The target is ornithine carbamoyltransferase.

Target sequence: MKRDFLQITDFSRDELFALFALCAELKAKTKARQQHHLLKGQTLAMLFQKPSTRTRVSFEVGMYQLGGHALYLSPAEIGLGSRESVADVARVLSRFNDGIMARVFGHAIVEELAETASVPVINGLSDLTHPCQVLGDLFTACEHKGRYENFKVAYIGDGNNVTNSWMNLAALLHLDLRIACPPGYEPNMNLLEKAKAAKKSDISIYHDPFAAIRDADIVYTDVWASMGQEDEAAARKKIFAPYQVNKKLLTAAANDCIVEHCLPAHRGDEITDEVIDGAHSVVFDQAENRLHIQKAILVTLMR

Starting minibinder sequence: QRRRLRLEFFEEAAENFPNMLLDYRRNPGSFTDPGISRFLRRFLKNFRSEDELREYYREFRRDLRREFR

Backbone model:
């Protein structure tokens, strides 16, 4: 029986901690140049509706380091849902490969892939959630703080798929999650209600970023206009201007806070050069940990 | 068969990580990457002794087994 990974809540709390233990082991082996071919001879099909260099490179390098091979299927080559149905693509690729990773617009597409494929399906990103990113971001926080939960997390910005993934984490782990966003830019309300109903975390919406960031251990931000919102970018700059992570705002966070951003950053918009290049920033540790957490996910699902 | 193998792998990971923490405690110089060294050093602070670390991960492995019943 195969398991898929479409969102963080597909794993239990204890399964996440075991995944992080594996991530730590794989990272240590990679840094020590020790071979770890846990997926020797296996293949991963990588389906993209929109190109992404970081997603492609991290999964491709990850499969190589695990002793397997990744196959890039560009938007032009695959055409999911146009002339070839999502289900037929899933069935054929299951016959050729040991796993499928998909980066899609609509979350329903990765759900259909998972339902019809006979091999594990990994959500590389969808409009609803970005699970690999946020797991890697929590792993990075653990590297700096020595624990996986009991964080005061201030997410400052747009209620997007990254925010939704932090709410999924808050449904499994104990967090104090504070989301500061302009009125009308809140995260997915169904996911918020589910996360609150799990009774694991305190989750609060703020419209004042100074109130949200108070004593935060983790200060997280992202672009103000996500993929598919490019037409709105100018209007969003005006609306989100009070939500910039800058040195003044950061003074209200904990003295030892870390600052996270999933990159690429629009420097001068959601985050200033001074902060992203500053002593609290862990954005490049975060970027590296995409590789390590994704390798742990691949091993967990495909081996 | 795949479910059994996946459970065993989670249990193996939960055994390997505490061994890595103990290796660091015994010889910190064997981990030359600054990020890994910082991580292991800070994570070890959660445990007063080797016995406490082993008991924590023994209980964690038992919890994993209960989830697959």
């Amino acid at each position: 029986m195969k398991r898929d990974f479409l969102q963080i809540t597909d794993f239990s709390r204890d399964e996440l901690f075991a995944l992080f233990a594996l991530c730590a082991e794989l990272k240590a082996k990679t840094k020590a140049r020790q071979q770890h071919h846990l997926l020797k001879g296996q293949t991963l099909a990588m389906l993209f509706q929109k190109p992404s260099t970081r997603t492609r490179v991290s999964f491709e390098v990850g499969m190589y380091q695990l002793g397997g091979h990744a196959l890039y299927l560009s938007p032009a080559e695959i055409g999911l849902g146009s002339r070839e149905s999502v289900a037929d693509v899933a069935r054929v690729l299951s016959r050729f490969n040991d796993g499928i990773m998909a980066r899609v617009f609509g979350h329903a597409i990765v759900e259909e892939l998972a339902e019809t494929a006979s091999v594990p399906v990994i959500n590389g990103l969808s409009d609803l959630t970005h699970p690999c990113q946020v797991l890697g971001d929590l792993f990075t926080a653990c590297e700096h703080k020595g624990r996986y939960e009991n964080f005061k997390v201030a997410y400052i910005g747009d209620g997007n798929n990254v925010t939704n993934s932090w709410m999924n984490l808050a449904a499994l782990l104990h967090l104090d999650l504070r989301i500061a966003c302009p009125p009308g830019y809140e995260p997915n309300m169904n996911l918020l209600e589910k996360a609150k109903a799990a009774k694991k975390s305190d989750i609060s919406i703020y419209h004042d970023p100074f109130a949200a960031i108070r004593d935060a251990d983790i200060v997280y931000t992202d672009v103000w206009a996500s993929m598919g919102q490019e037409d709105e970018a100018a209007a969003r700059k005006k609306i989100f201007a009070p939500y910039q992570v800058n040195k003044k705002l950061l003074t209200a966070a904990a003295n030892d806070c870390i600052v996270e951003h999933c990159l690429p950053a629009h420097r001068g918009d959601e985050i200033t050069d001074e902060v992203i290049d500053g002593a609290h920033s862990v954005v490049f540790d975060q970027a590296e940990n995409r590789l390590h957490i994704q390798k742990a996910i691949l091993v967990t699902l495909m081996r | 068969q795949r479910r059994r193998l996946r459970l065993e792998f989670f249990e193996e990971a939960a055994e390997n990580f505490p061994n890595m923490l103990l290796d660091y405690r015994r010889n910190p110089g064997s981990f030359t990457d600054p990020g890994i060294s910082r991580f292991l050093r800070r994570f070890l602070k959660n445990f007063r002794s080797e016995d406490e670390l082993r008991e924590y991960y023994r209980e964690f492995r038992r919890d994993l087994r209960r989830e697959f019943r």

All structures and changes in binding described here were computed, not measured.

In this binder, F17M sharply reduced predicted binding. Binder F17, in helix 1, had rested against the target's A21 and A24, and with methionine there the binder could not be placed on the target with confidence. Alanines leave room for a broad ring to lie against a helix, and a narrower, more flexible side chain probably covered that patch less well. The starting design was kept.

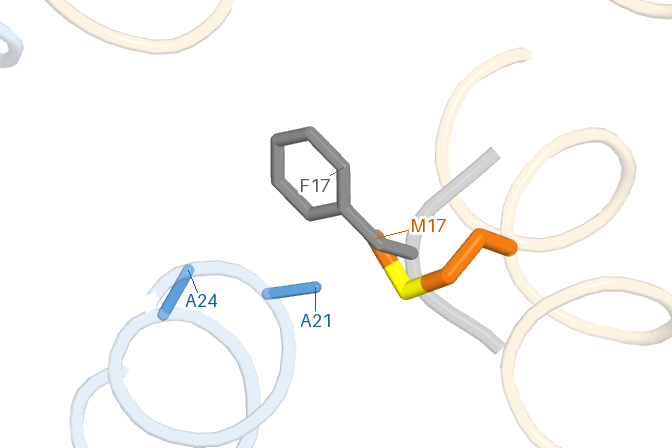
F17M laid onto the earlier design's pose, with the old side chain in gray, the new one in orange and target residues A21 and A24 in blue. Here and below, any dashes link polar atoms that lie close in one sampled model; some don't hold up in repeat predictions, and the text doesn't count them.

F68R appeared to impair modelled binding to the target. Binder F68, near the end of helix 3, had only grazed the target's R3 and E15, and arginine found no lasting partner. Among the changes elsewhere, binder N16 lost its hydrogen bond to target E25. A positive charge may have been unwelcome beside target R3, even with the acidic E15 nearby. The replacement was dropped.

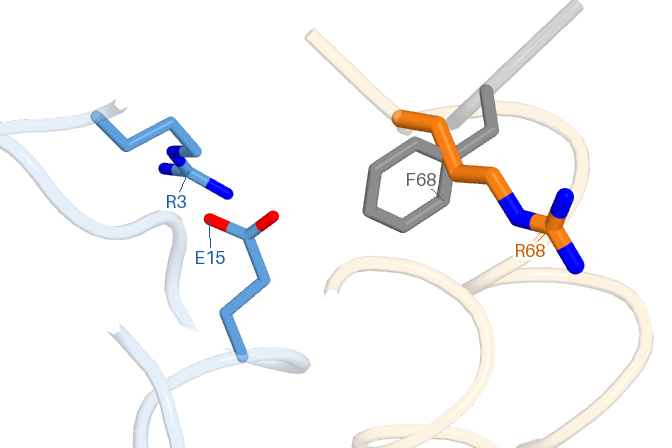
F68R, shown with target residues R3 and E15.

The F10D variant looked, in the prediction, like a far worse binder than the best design so far. Binder F10, in helix 1, had packed against the target's E15, A18 and T300, whereas the variant had no reliable bound arrangement. Aspartate is short, charged and costly to bury, so it likely gave up nonpolar packing while bringing a negative charge toward target E15. Phenylalanine stayed.

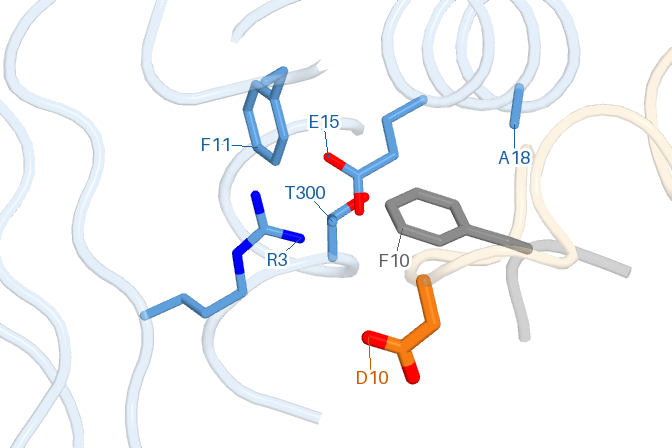
F10D laid onto the earlier design's pose, with target residues including E15, A18 and T300.

Predicted affinity for the target after F68T was essentially unchanged. Where the binder's phenylalanine had brushed the target's R3 and E15, threonine brushed only E15. That a small polar residue served about as well suggested that the ring had contributed little, and that arginine's penalty came from something other than its removal. The variant was not carried forward.

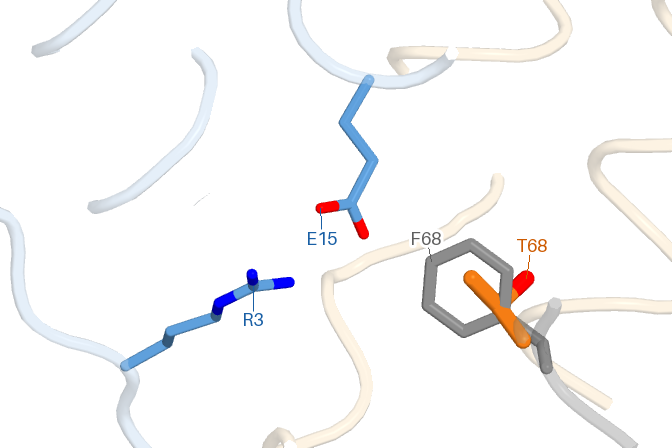
F68T, shown with target residues R3 and E15.

The effect of N16Y on computed binding was strongly detrimental. Binder N16, in helix 1, had lain against target E25 and formed a hydrogen bond with it. With tyrosine, the binder's position on the target became uncertain. Tyrosine can also donate a hydrogen bond, but its hydroxyl sits much farther from the backbone, so it probably could not stand in for the compact amide. The starting design remained the best design so far.

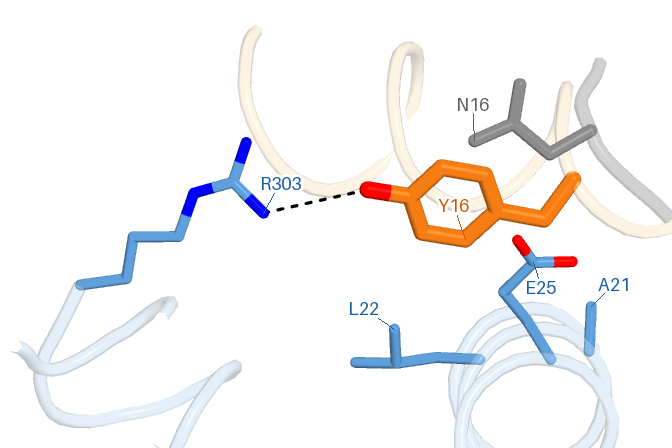
N16Y, shown with target residues A21, L22, E25 and R303.

With F68Y, predicted binding went up by a large margin. The glancing contacts of the binder's phenylalanine gave way to hydrogen bonds with both R3 and E15 of the target, along with packing against E15. Elsewhere, binder R38 gained packing against target H144, and binder E67 stopped packing against target D14. Tyrosine differs from phenylalanine by just a hydroxyl, which can both donate and accept hydrogen bonds. The ring presumably held that group within reach of the two charged residues, as the much shorter threonine could not. This variant became the best design so far.

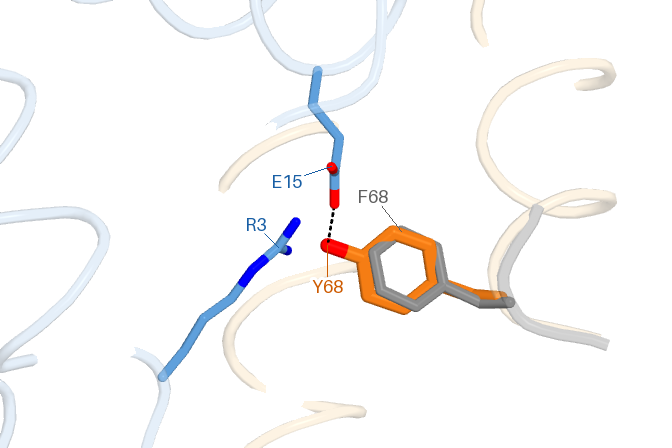
F68Y, shown with target residues R3 and E15.

In the binder now carrying Y68, F39I greatly reduced predicted binding. Binder F39, in helix 2, had nestled among the target's A24, F139, C142 and E143, bridging two separate stretches of the target chain. The isoleucine variant yielded no trustworthy complex. Being hydrophobic was apparently not enough here, and the site seemed to need the reach and flat shape of the ring. The replacement was discarded.

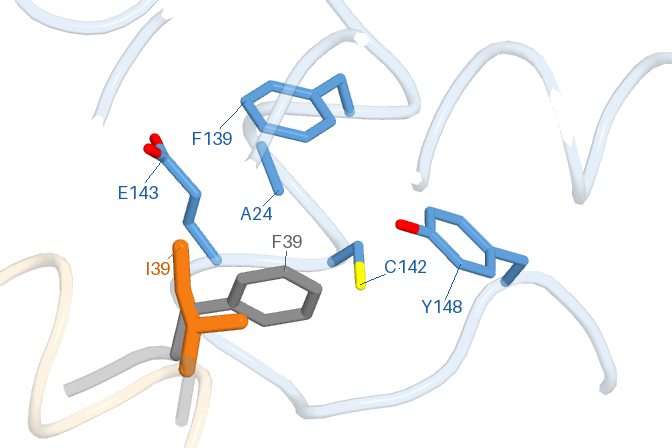
F39I, shown with target residues A24, F139, C142, E143 and Y148.

E67R appeared to impair computed binding severely. Binder E67, in helix 3, had formed a hydrogen bond with target S12 while sitting close to the like-charged D14 and E15. Arginine made a salt bridge with target D14 but lost the bond to S12. On charge alone the exchange would have seemed attractive, so the result suggested that the well-placed hydrogen bond was worth more than the new ion pair. Glutamate was retained.

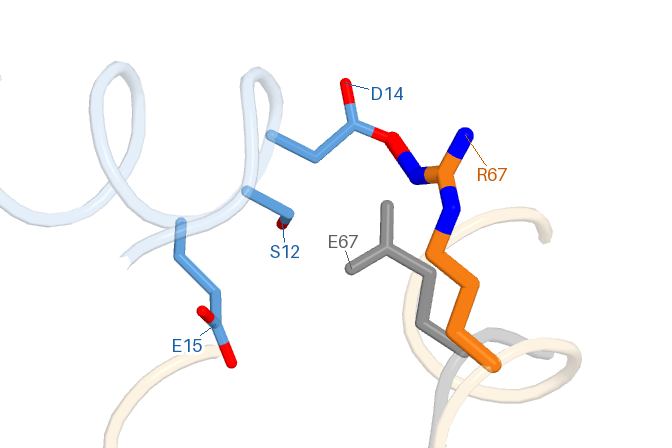
E67R, shown with target residues S12, D14 and E15.

The R38N variant was predicted to be a much worse binder than the best design so far. Binder R38, in helix 2, had made a salt bridge with target D285 and had both packed against and hydrogen-bonded to target H144. Asparagine did none of this and merely skimmed target E143. Helix 1 contacts shifted too: binder R6 left target R3 for the backbone of L301 and R303, and binder A13 lost touch with target L22. A short, neutral amide probably lacked both the length and the charge to engage D285. The variant was set aside.

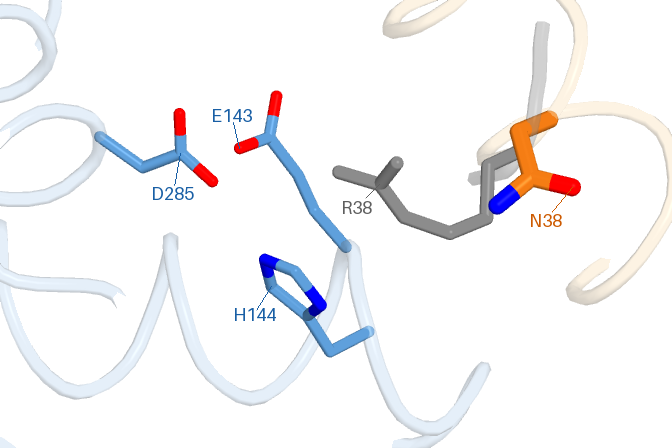
R38N, shown with target residues E143, H144 and D285.

Modelled affinity for the target improved after F60L. Binder F60, in helix 3, had packed against the target's D14, F17 and A18, and leucine kept D14 and F17. Elsewhere, binder M20 and I36 gained contact with target A28 and K31 respectively, while binder R38 let go of target H144 and binder F43 of target G146. The smaller side chain may have let the helices settle differently, although this mix of gains and losses did not clearly explain the result. F60L joined F68Y in the best design so far.

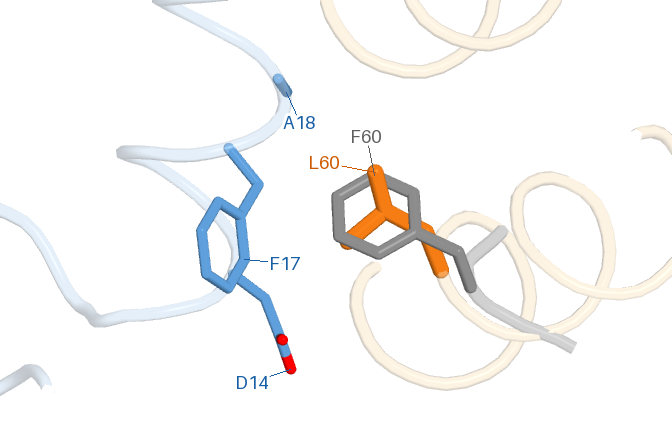
F60L, shown with target residues D14, F17 and A18.

The effect of F9I on predicted binding was favorable. Binder F9, in helix 1, had touched the target's L22, V299 and R303, and isoleucine held on to V299 and R303. Its neighbors gained packing, binder F10 against target L19 and binder A13 against target A21. A more compact hydrophobic residue plausibly allowed this part of the helix to sit more snugly. F9I was carried forward with F60L and F68Y.

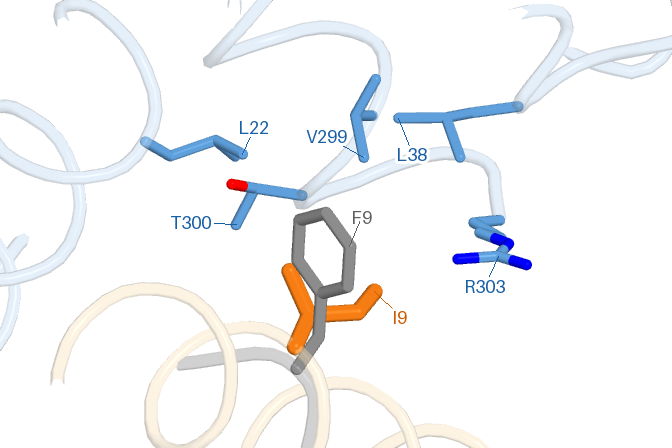
F9I, shown with target residues including L22, V299 and R303.

With F43I, computed binding stayed about where it was. Binder F43, in helix 2, had leaned on the target's C142 and Y148. Isoleucine kept C142 and traded Y148 for G146. Unlike binder position 39, a turn away, this site seemed to accept either an aromatic or a branched hydrophobic side chain. With no clear gain, phenylalanine was kept.

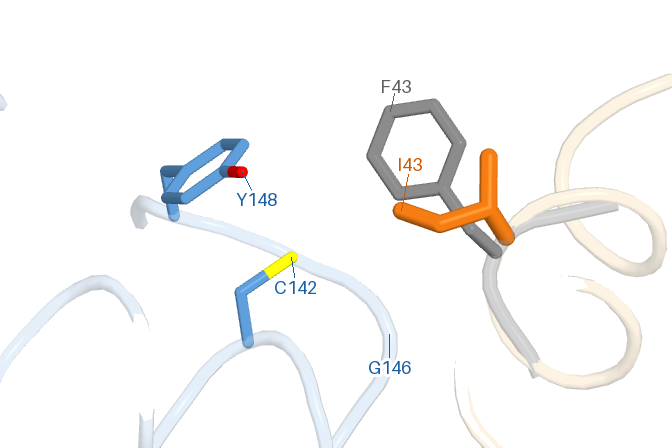
F43I, shown with target residues C142, G146 and Y148.

In this binder, R42N did not appreciably alter predicted binding. Binder R42, in helix 2, had packed against target H144 and hydrogen-bonded to its backbone. Asparagine bonded to the backbone of both E143 and H144, while binder R38 resumed packing against H144. A neutral amide can serve a backbone partner well, which may be why the same exchange was tolerated here but not at position 38, where there was a salt bridge to lose. The best design so far did not change.

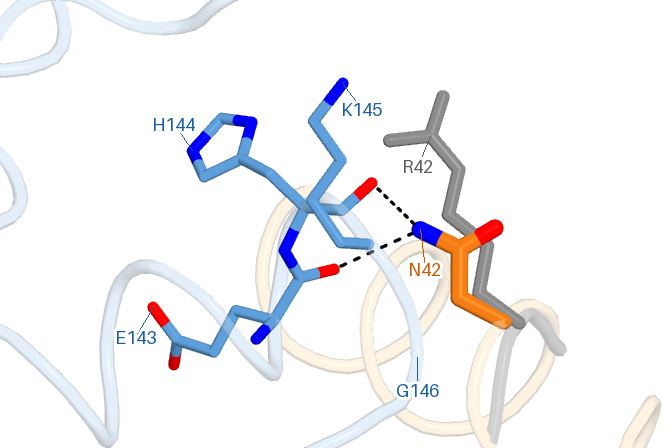
R42N, shown with target residues E143, H144, K145 and G146.

G35S appeared to have no real effect on modelled binding. Binder G35, at the start of helix 2, had made no consistent contact with the target, and serine only lightly touched the target's K27 and K31. Binder D33 gained a salt bridge with K31, but this brought no evident benefit, perhaps because water competes for such pairs at the rim of an interface. The replacement was not adopted.

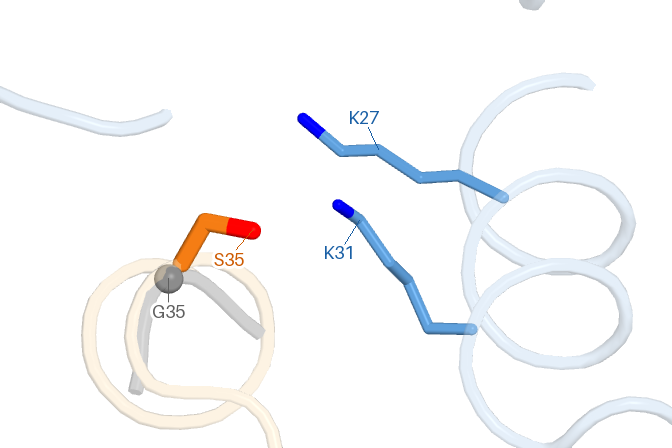
G35S, shown with target residues K27 and K31.

The best design overall was F9I/F60L/F68Y. It was predicted to bind far better than the starting design, and its interface was modelled with confidence.

Final sequence: QRRRLRLEIFEEAAENFPNMLLDYRRNPGSFTDPGISRFLRRFLKNFRSEDELREYYRELRRDLRREYR

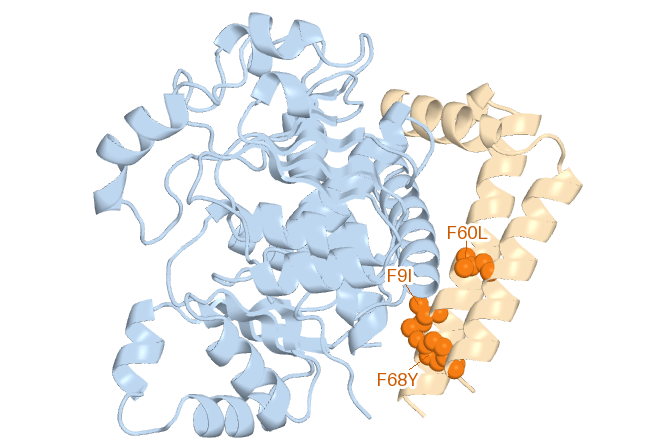
The whole final complex, with the target in pale blue, the binder in pale orange and the side chains changed by F9I/F60L/F68Y as orange spheres.

Against this target, the predictions favored a binder with three aromatic anchors: F10 against the target's E15, A18, L19 and T300, F17 over its A21 and A24, and F39 among its A24, F139, C142 and E143. Beside these, they preferred smaller hydrophobic residues to phenylalanine at two binder positions, isoleucine at 9 and leucine at 60. They also favored polar side chains of suitable reach: binder N16 for target E25, R38 for target D285, E67 for target S12 and, in the largest gain, Y68 for target R3 and E15. Binder positions 35, 42 and 43 each tolerated the one alternative tried.

The predictions argued against trading the anchor rings for smaller or charged side chains, putting a bulky ring at binder position 16, or giving up the long, positive side chain at 38. They also disfavored arginine at binder positions 67 and 68, despite the acidic target residues nearby.